The target was a YbaB/EbfC DNA-binding family protein from Halobacteriales: MHGNTPHAGPEDGPVELEPEERRALRSDLAAVTNEARALLPDGYLVGGEIVEGTDGPAGTVAVRPPVGAVVSVDLSGEATTAELARHLAAAAALETKRNSGTVDQRAR

The starting binder was an antibody Fv: VH: QVQLVESGGGVVQPGRSLRLSCAASGFTFSEVNMHWVRQAPGKGLEWVAVIKKDEDNKYYADSVKGRFTISRDNSKNTLYLQMNSLRAEDTAVYYCARQSLLLRIGRILFSIWGQGTMVTVSS VL: DIQMTQSPSTLSASVGDRVTITCRASQSISSYLAWYQQKPGKAPKLLIYKASKLYSGVPLRFSGSGSGTEFTLTISSLQPDDFATYYCQQYYSGVTFGQGTKVEIK

Predicted complex (target, then binder):
């Protein structure tokens, strides 16, 4: 795109990511994903993606625990990848603990 | 709470040395790039130096290159500025600043600042 | 080296006024422009980044616009807390600050 520019749509739009920004976002998504996986036992599925947010493209990393709801974190604000991974892993582990008793209650 | 606290400022004669410290708390210091920015009395802001989260990756403004050394100790959550061969034009408030992660790129934006420490270089 | 020029250097205004400060870059910086507020004896505070995005906790009366070489900071209705010096900063390549715009009470 940048090296072949006669097409419509200038790159100076406020919500578009420059190629450098998109690469950095993907690198951060991979870091949070890998660090969260390392903090969690088997049975947790961790994935990251770029989503369309209200302010343009944004990164999200999500964990599907063995039981309970998916938990997620946005790559926004001032948190480091290590801080985001620790928070995400803690939230996912808590989700599992809360919903282990829910399986028994669901037998209602 | 996120906090940066500078220390080590004072009055020194030209040609002398001074070492500034910046104590960081409330965030993972080892994961962020750190900067010094200075402001001469009544003047604007001037970027001085950066040390990246990798302790050996450092850059300086031309005005201080060869005289100042930025360093960090990630185990102590502390940033340093060793200032040698001080000149009158180095007189300023020196701020410690954390590089923002808002853009998730290597470009330099400052979201967190310390309160500054005054360095006066005069005869 | 990218040079940043602010105008005006000093601005006198009353509470309730709409205030506009301009920052011009010597070359295109895309939208890699930030605005800071600084009060006497205090560190700068980030107000706006990426030309138009408000930093967390910044009042909605602040707004930024522009891209390329010309940028503005607008305060829609000046409050007593807004009398300060304002700096623009480019972060397209390295770091360069504007020389500042002092907003004073009329």

The site was acidic, comprising the target's Leu75–Thr80 loop and helices bearing Glu21 and Glu83. CDR-H3 gathered around target Glu78, CDR-H1 met Thr80 and Glu83, and CDR-L1 reached Glu21.

All structures and binding effects were computed, not measured. Binder residues are marked VH or VL and numbered sequentially along each chain; unmarked residues are the target's. Each design was built on the best so far, the baseline, and its changes were kept only where stated.

## Design 1

VH R107F replaced a CDR-H3 arginine that had no lasting target contact. When it was introduced, predicted binding weakened, and no reliable pose emerged. The contacts offered no explanation, though positive charge near an acidic surface may have helped.

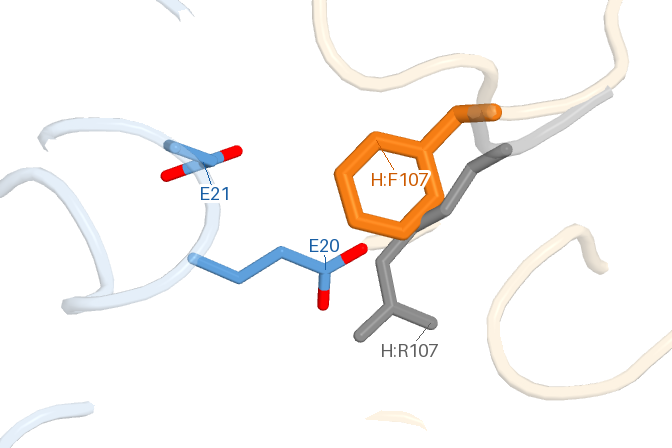
VH R107F on the earlier pose near Glu20 and Glu21, with the old side chain gray, the new orange and target residues blue. Throughout, dashed lines are the polar contacts of just the one model drawn; a bond that most other predictions lack is treated as absent in the text.

## Design 2

VL Y32N removed a CDR-L1 tyrosine that lay against Glu21 and hydrogen-bonded to it. Relative to the baseline, this made a poorer predicted binder, with uncertain placement. Asparagine was probably too short to reach the glutamate.

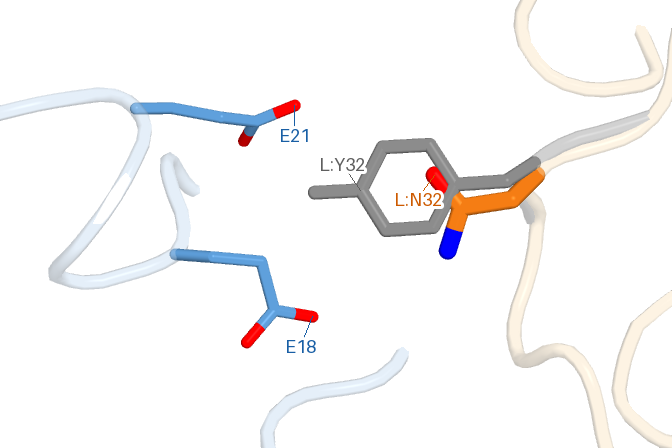
VL Y32N on the earlier pose, near Glu18 and Glu21.

## Design 3

VH L101R replaced a CDR-H3 leucine that touched Glu78 and Thr80 and bonded to Glu78 through its backbone. Modelled engagement waned, and the pose was unresolved. Despite its complementary charge, arginine may have been too long here.

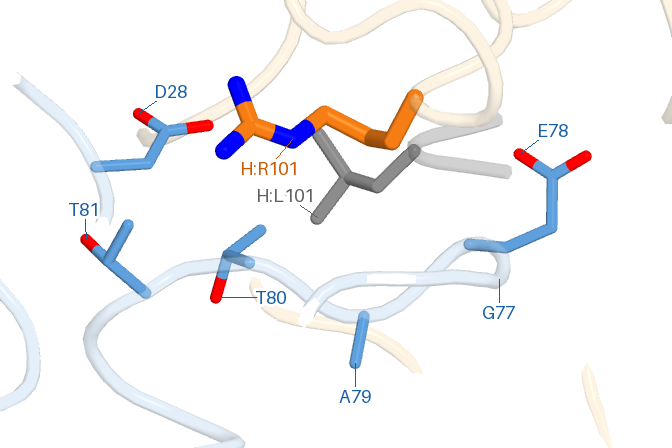
VH L101R near Asp28, Glu78 and Thr80.

## Design 4

VH E31D, I105L and R107V accompanied VL K53N. VH Glu31 had touched Thr80 and Ala82, VH Ile105 met Glu21, VH Arg107 lacked a steady partner, and VL Lys53 grazed Asp55. The binder was predicted to be less sticky and had no dependable pose. Losing two positive charges was a plausible cause.

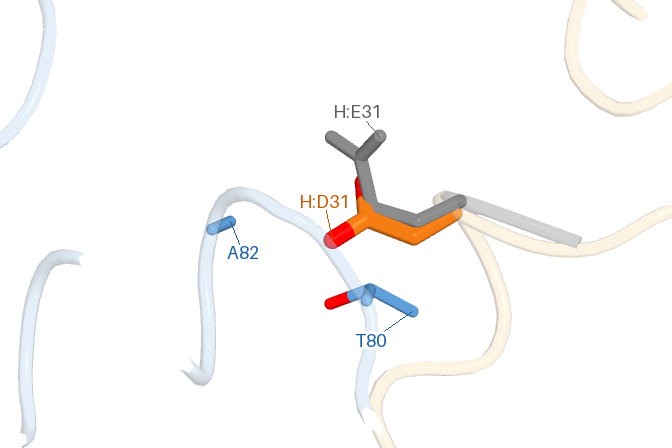
VH E31D on the earlier pose, near Thr80 and Ala82.

## Design 5

VH T28R, E31N and L102S altered the threonine hydrogen-bonded to Glu83, the glutamate against Thr80 and Ala82, and the leucine covering Gly77 and Glu78. With these changes, predicted binding weakened greatly. No clear pose remained; crowding in CDR-H1 or lost CDR-H3 packing could have contributed.

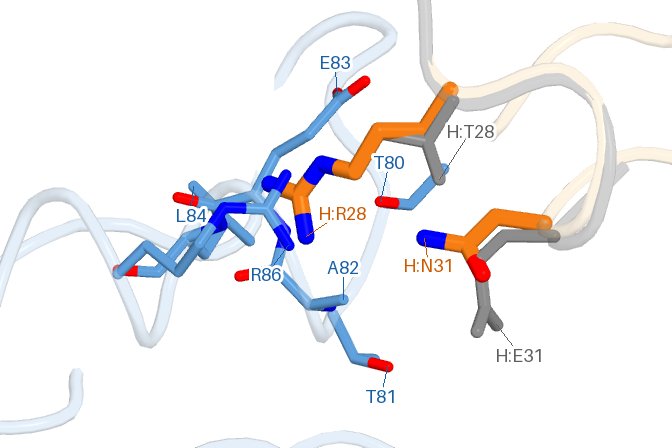
VH T28R and E31N on the earlier pose, near Thr80, Ala82 and Glu83.

## Design 6

VH F27I, L101N and I105T changed residues that had respectively grazed Glu83, rested on Glu78 and Thr80, and touched Glu21. Together they made a better predicted binder, which became the baseline.

The pose shifted. VH Asn101 kept the backbone bond to Glu78 and added a hydrogen bond to that residue's main chain. VH Thr105 touched Glu20 and Glu21, while VH Ile27 remained peripheral. VH Glu31 left Ala82 and formed a salt bridge with Arg86, though close to the like-charged Glu83. A small amide may suit the loop's exposed backbone, but no change was tested alone.

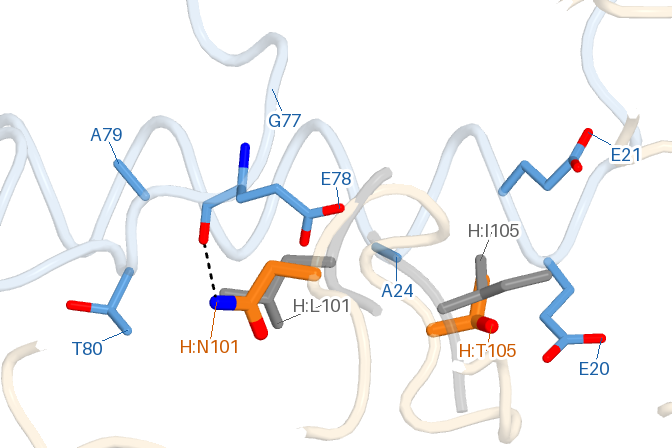
VH L101N and I105T near Glu20, Glu21 and Glu78.

## Design 7

VH R98H, S100Y and S111T altered hydrogen-bond partners of Glu78, while VH T105L replaced the threonine against Glu20 and Glu21. Computed engagement fell sharply, leaving no trustworthy pose. The polar cluster around Glu78 probably tolerated neither extra bulk nor lost charge.

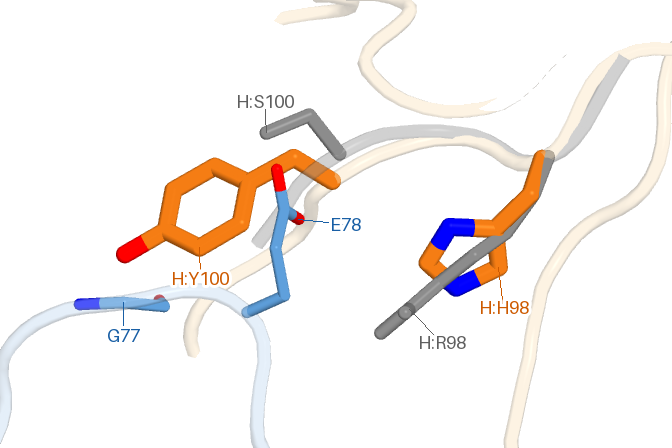
VH S100Y and R98H on the earlier pose, near Gly77 and Glu78.

## Design 8

VH R104F removed an arginine that paired with Asp28 and bonded to the Ala79 backbone. VH T105N and S111G changed residues meeting Glu20 and Glu21, and Glu78, respectively. The modelled binder became far less sticky and could not be placed reliably. Phenylalanine and glycine lack side-chain hydrogen-bond donors, which may explain the loss.

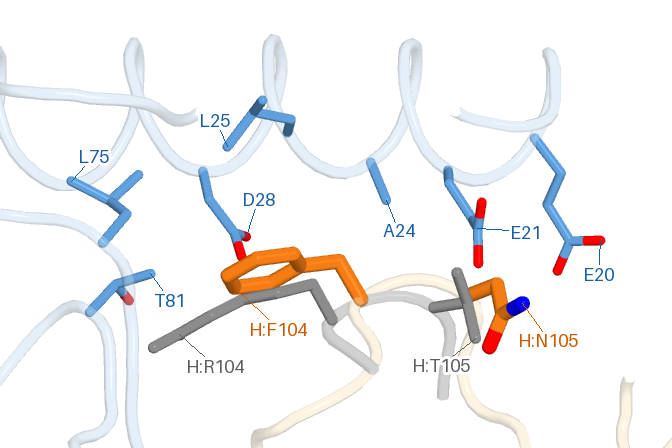
VH R104F and T105N on the earlier pose, near Glu21 and Asp28.

## Design 9

VH N101L, L102K and S111Y changed the asparagine and serine bonded to Glu78 and the leucine over Gly77 and Glu78. Once they were introduced, predicted binding dropped steeply, with no settled pose. VH Leu101 had been tolerated initially, so the lysine or bulky tyrosine seemed likelier causes.

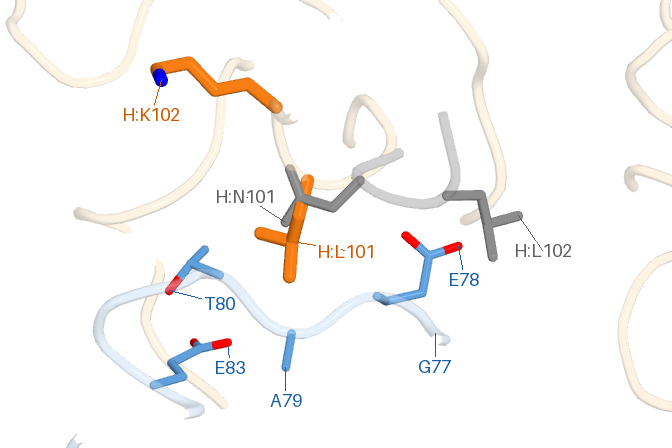
VH N101L and L102K on the earlier pose, near Gly77 and Glu78.

## Design 10

VH I27N, E31L and R104L came with VL K50N. The isoleucine had brushed Glu83; the others formed salt bridges with Arg86, Asp28 and Glu21, respectively. The result was a far poorer predicted binder without a credible pose, perhaps because neutral side chains could not replace those charge pairs.

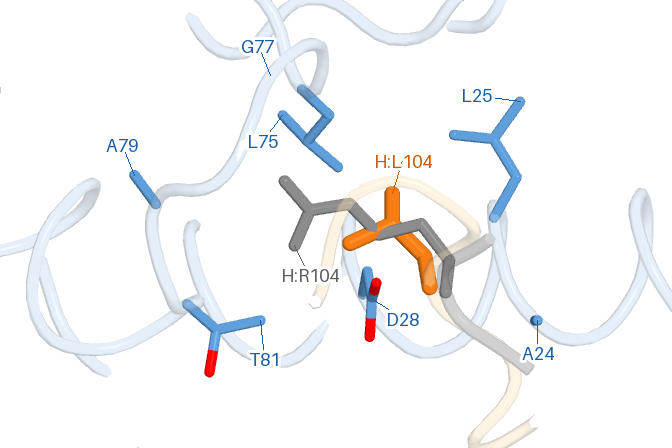
VH R104L on the earlier pose, near Asp28 and Ala79.

## Design 11

VL Y32K replaced a tyrosine that by now only skimmed Glu18, Glu20 and Glu21. Predicted engagement intensified, and the change was kept.

VL Lys32 formed a salt bridge with Glu21, while VL Lys50 lost its own. VH Arg104 traded its Asp28 bridge for contacts with Leu75 and the Leu25 backbone, VH Asn101 gained a bond to the Ala79 backbone, and VH Thr105 left Glu20. Lysine probably supplied the reach and charge that asparagine had lacked here.

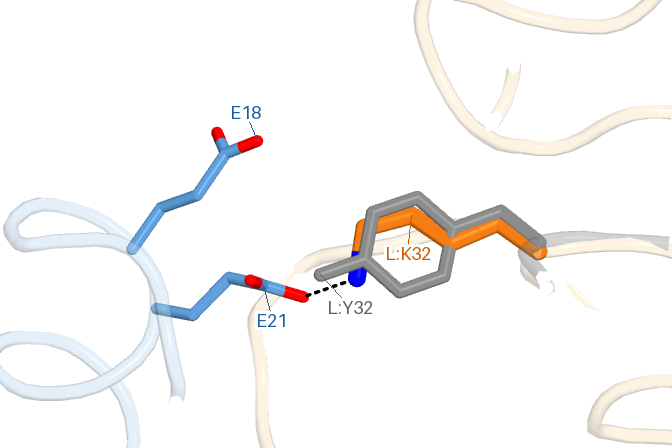
VL Y32K near Glu18 and Glu21, with the old binder laid onto the new pose.

## Design 12

VH V32Y and VL Y92R changed marginal neighbours of Thr80 and Glu18. Alongside them, VH R104Y replaced the arginine lying against Leu75 and bonded to the backbones of Leu25, Ser76, Gly77 and Ala79. The binder was computed to be much less sticky, with no clear placement. Tyrosine probably could not reproduce arginine's spread of hydrogen bonds.

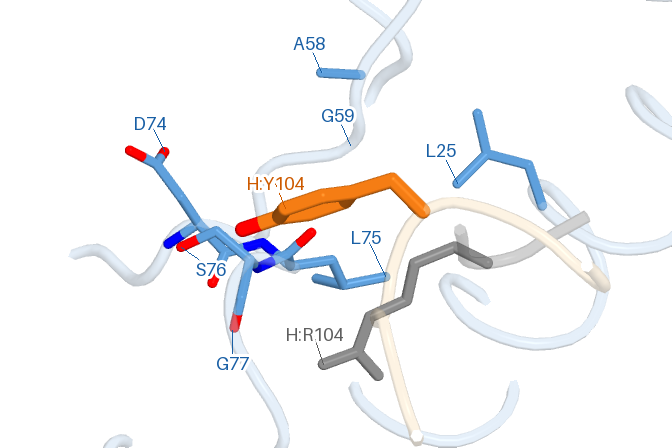
VH R104Y on the earlier pose, near Leu25, Leu75 and Ser76.

## Design 13

VH L102N, T105K, G106Y and R107H reworked CDR-H3. The leucine had covered Gly77 and Glu78, the threonine touched Glu21, the glycine grazed Ala24, and the arginine now paired with Glu20 and Glu21. With these changes, predicted binding weakened severely and the pose became uncertain. Lost salt bridges or reduced loop flexibility may have been responsible.

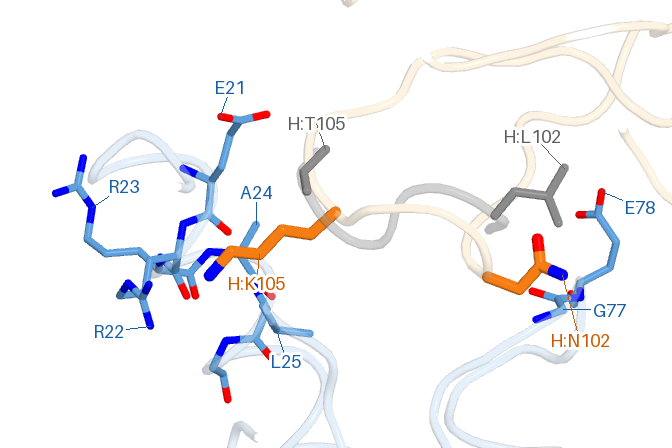
VH L102N and T105K on the earlier pose, near Glu21, Gly77 and Glu78.

## Design 14

VH G26A, S100V and R104W replaced a glycine without steady contacts, a serine bonded to Glu78 and the arginine holding the target loop's backbone. They made a much poorer predicted binder, lacking a reliable pose. Valine's missing hydroxyl and tryptophan's rigid bulk were both plausible causes.

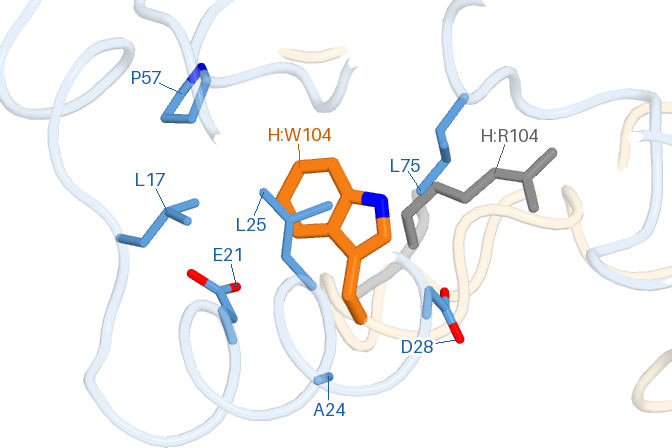
VH R104W near Leu25, Asp28 and Leu75.

## Design 15

VH I27Y and T28A changed residues that respectively brushed and hydrogen-bonded to Glu83. VH R98N and N101Y replaced Glu78's salt-bridge partner and the asparagine bonded to the Glu78 and Ala79 backbones. Modelled engagement waned.

VH Tyr27 and VH Asn98 made no steady contact, and VH Ala28 only grazed Glu83. VH Tyr101 lay along Glu78–Thr80 without the former hydrogen bonds. New bonds from VL Tyr55 to Glu78 and VH Arg104 to the Leu75 backbone apparently failed to compensate.

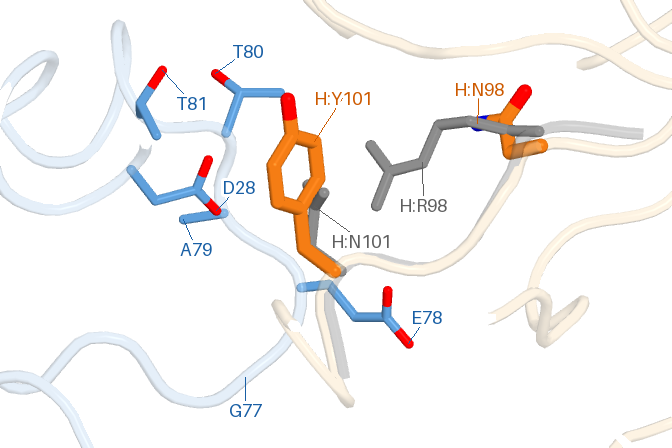
VH N101Y and R98N near Glu78, Ala79 and Thr80.

## Design 16

VH R98K, L102T and R104W changed the arginine paired with Glu78, the leucine over Gly77 and Glu78, and the backbone-binding arginine. They rendered the modelled binder far less sticky, with no dependable pose. Tryptophan was again suspect, although lysine may also have lacked the geometry to hold Glu78.

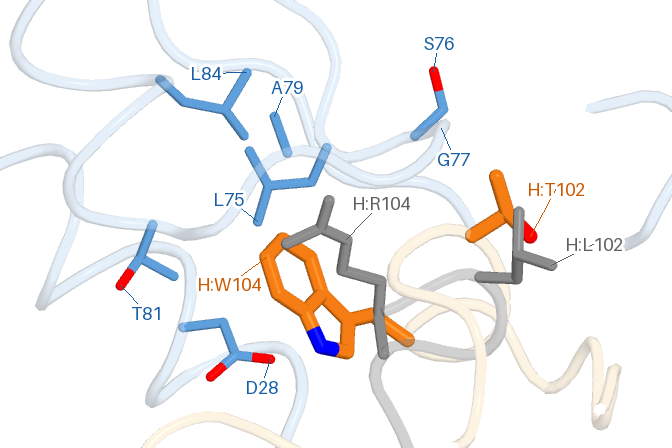
VH R104W and L102T near Leu75, Gly77 and Ala79.

## Design 17

VH T28N and S111D altered hydrogen-bond partners of Glu83 and Glu78, while VH L102W and T105A altered residues resting on Gly77–Glu78 and Glu21. When they were introduced, predicted binding weakened greatly and placement was unresolved. Aspartate may have repelled Glu78, and tryptophan may have crowded the loop.

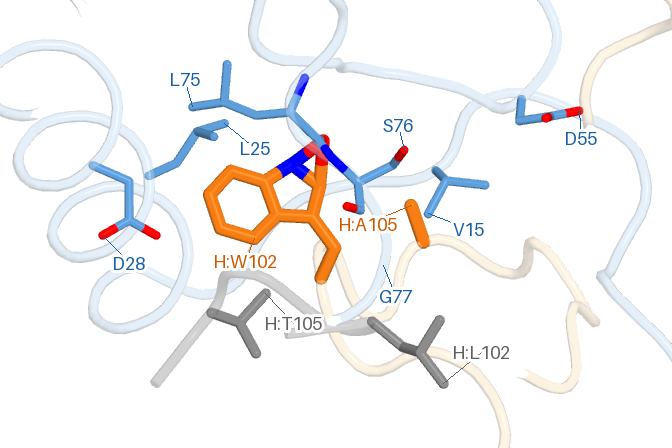
VH L102W and T105A near Leu25, Leu75 and Gly77.

## Design 18

VH E31D joined VL Y92K, S93K and V95P. The glutamate had touched Thr80 and Ala82 near the like-charged Glu35. In CDR-L3, the tyrosine grazed Glu18 and the other two lacked steady contacts. Relative to the baseline, this made a better predicted binder, and all four changes were kept.

VH Asp31 hydrogen-bonded to Thr80, and VL Lys92 formed a salt bridge with Glu18. VL Lys93 and VL Pro95 found no steady partners. Reduced repulsion and the new charge pair probably helped, though neither was isolated.

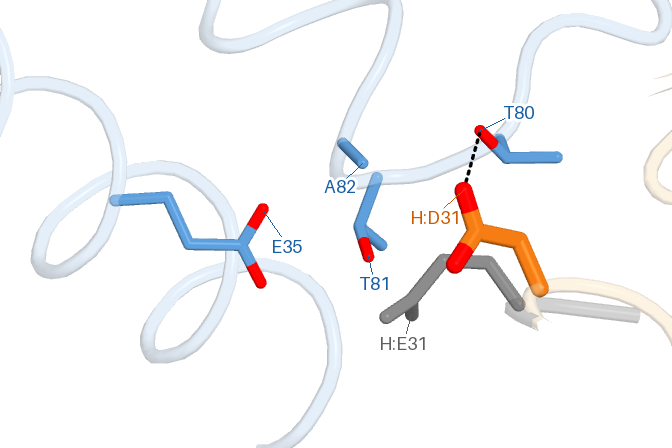
VH E31D near Glu35, Thr80 and Ala82.

## What the predictions favored

Design 18 was the best overall: VH: QVQLVESGGGVVQPGRSLRLSCAASGITFSDVNMHWVRQAPGKGLEWVAVIKKDEDNKYYADSVKGRFTISRDNSKNTLYLQMNSLRAEDTAVYYCARQSNLLRTGRILFSIWGQGTMVTVSS VL: DIQMTQSPSTLSASVGDRVTITCRASQSISSKLAWYQQKPGKAPKLLIYKASKLYSGVPLRFSGSGSGTEFTLTISSLQPDDFATYYCQQYKKGPTFGQGTKVEIK

It carried VH F27I, E31D, L101N and I105T with VL Y32K, Y92K, S93K and V95P. Its predicted binding was far better than the starting design's, with moderate confidence in the interface.

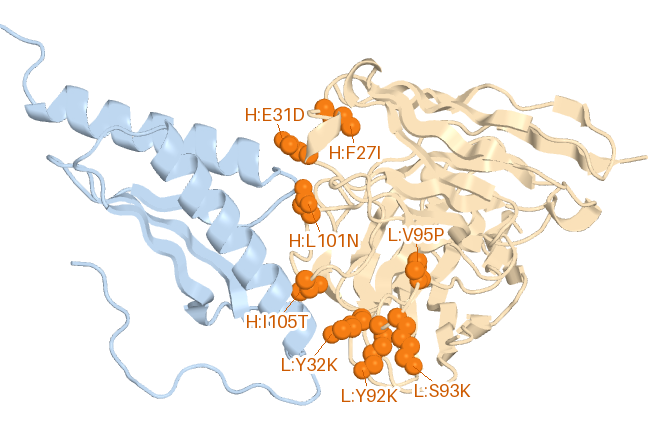
The final complex, with the target pale blue, the binder pale orange and changed side chains as orange spheres.

The predictions favored a close polar fit around Glu78: arginine at VH 98, small hydroxyls at VH 100 and 111, and asparagine at VH 101. VH Leu102 supplied packing, VH Arg104 bonded to the target loop's backbone, and the short VH Asp31 met Thr80. Around Glu18, Glu20 and Glu21, they favored long, positive side chains at VH 107, VL 32 and VL 92, beside a compact VH Thr105. VL Lys53 paired with Asp55.

They disfavored bulk or negative charge around Glu78, aromatic or aliphatic replacements for VH Arg104, and removal of positive charge, although most of this evidence came from combined changes. Added charge was not enough in itself, as VH L101R showed: it was favored where a side chain could reach a target carboxylate without disturbing the Glu78 cluster.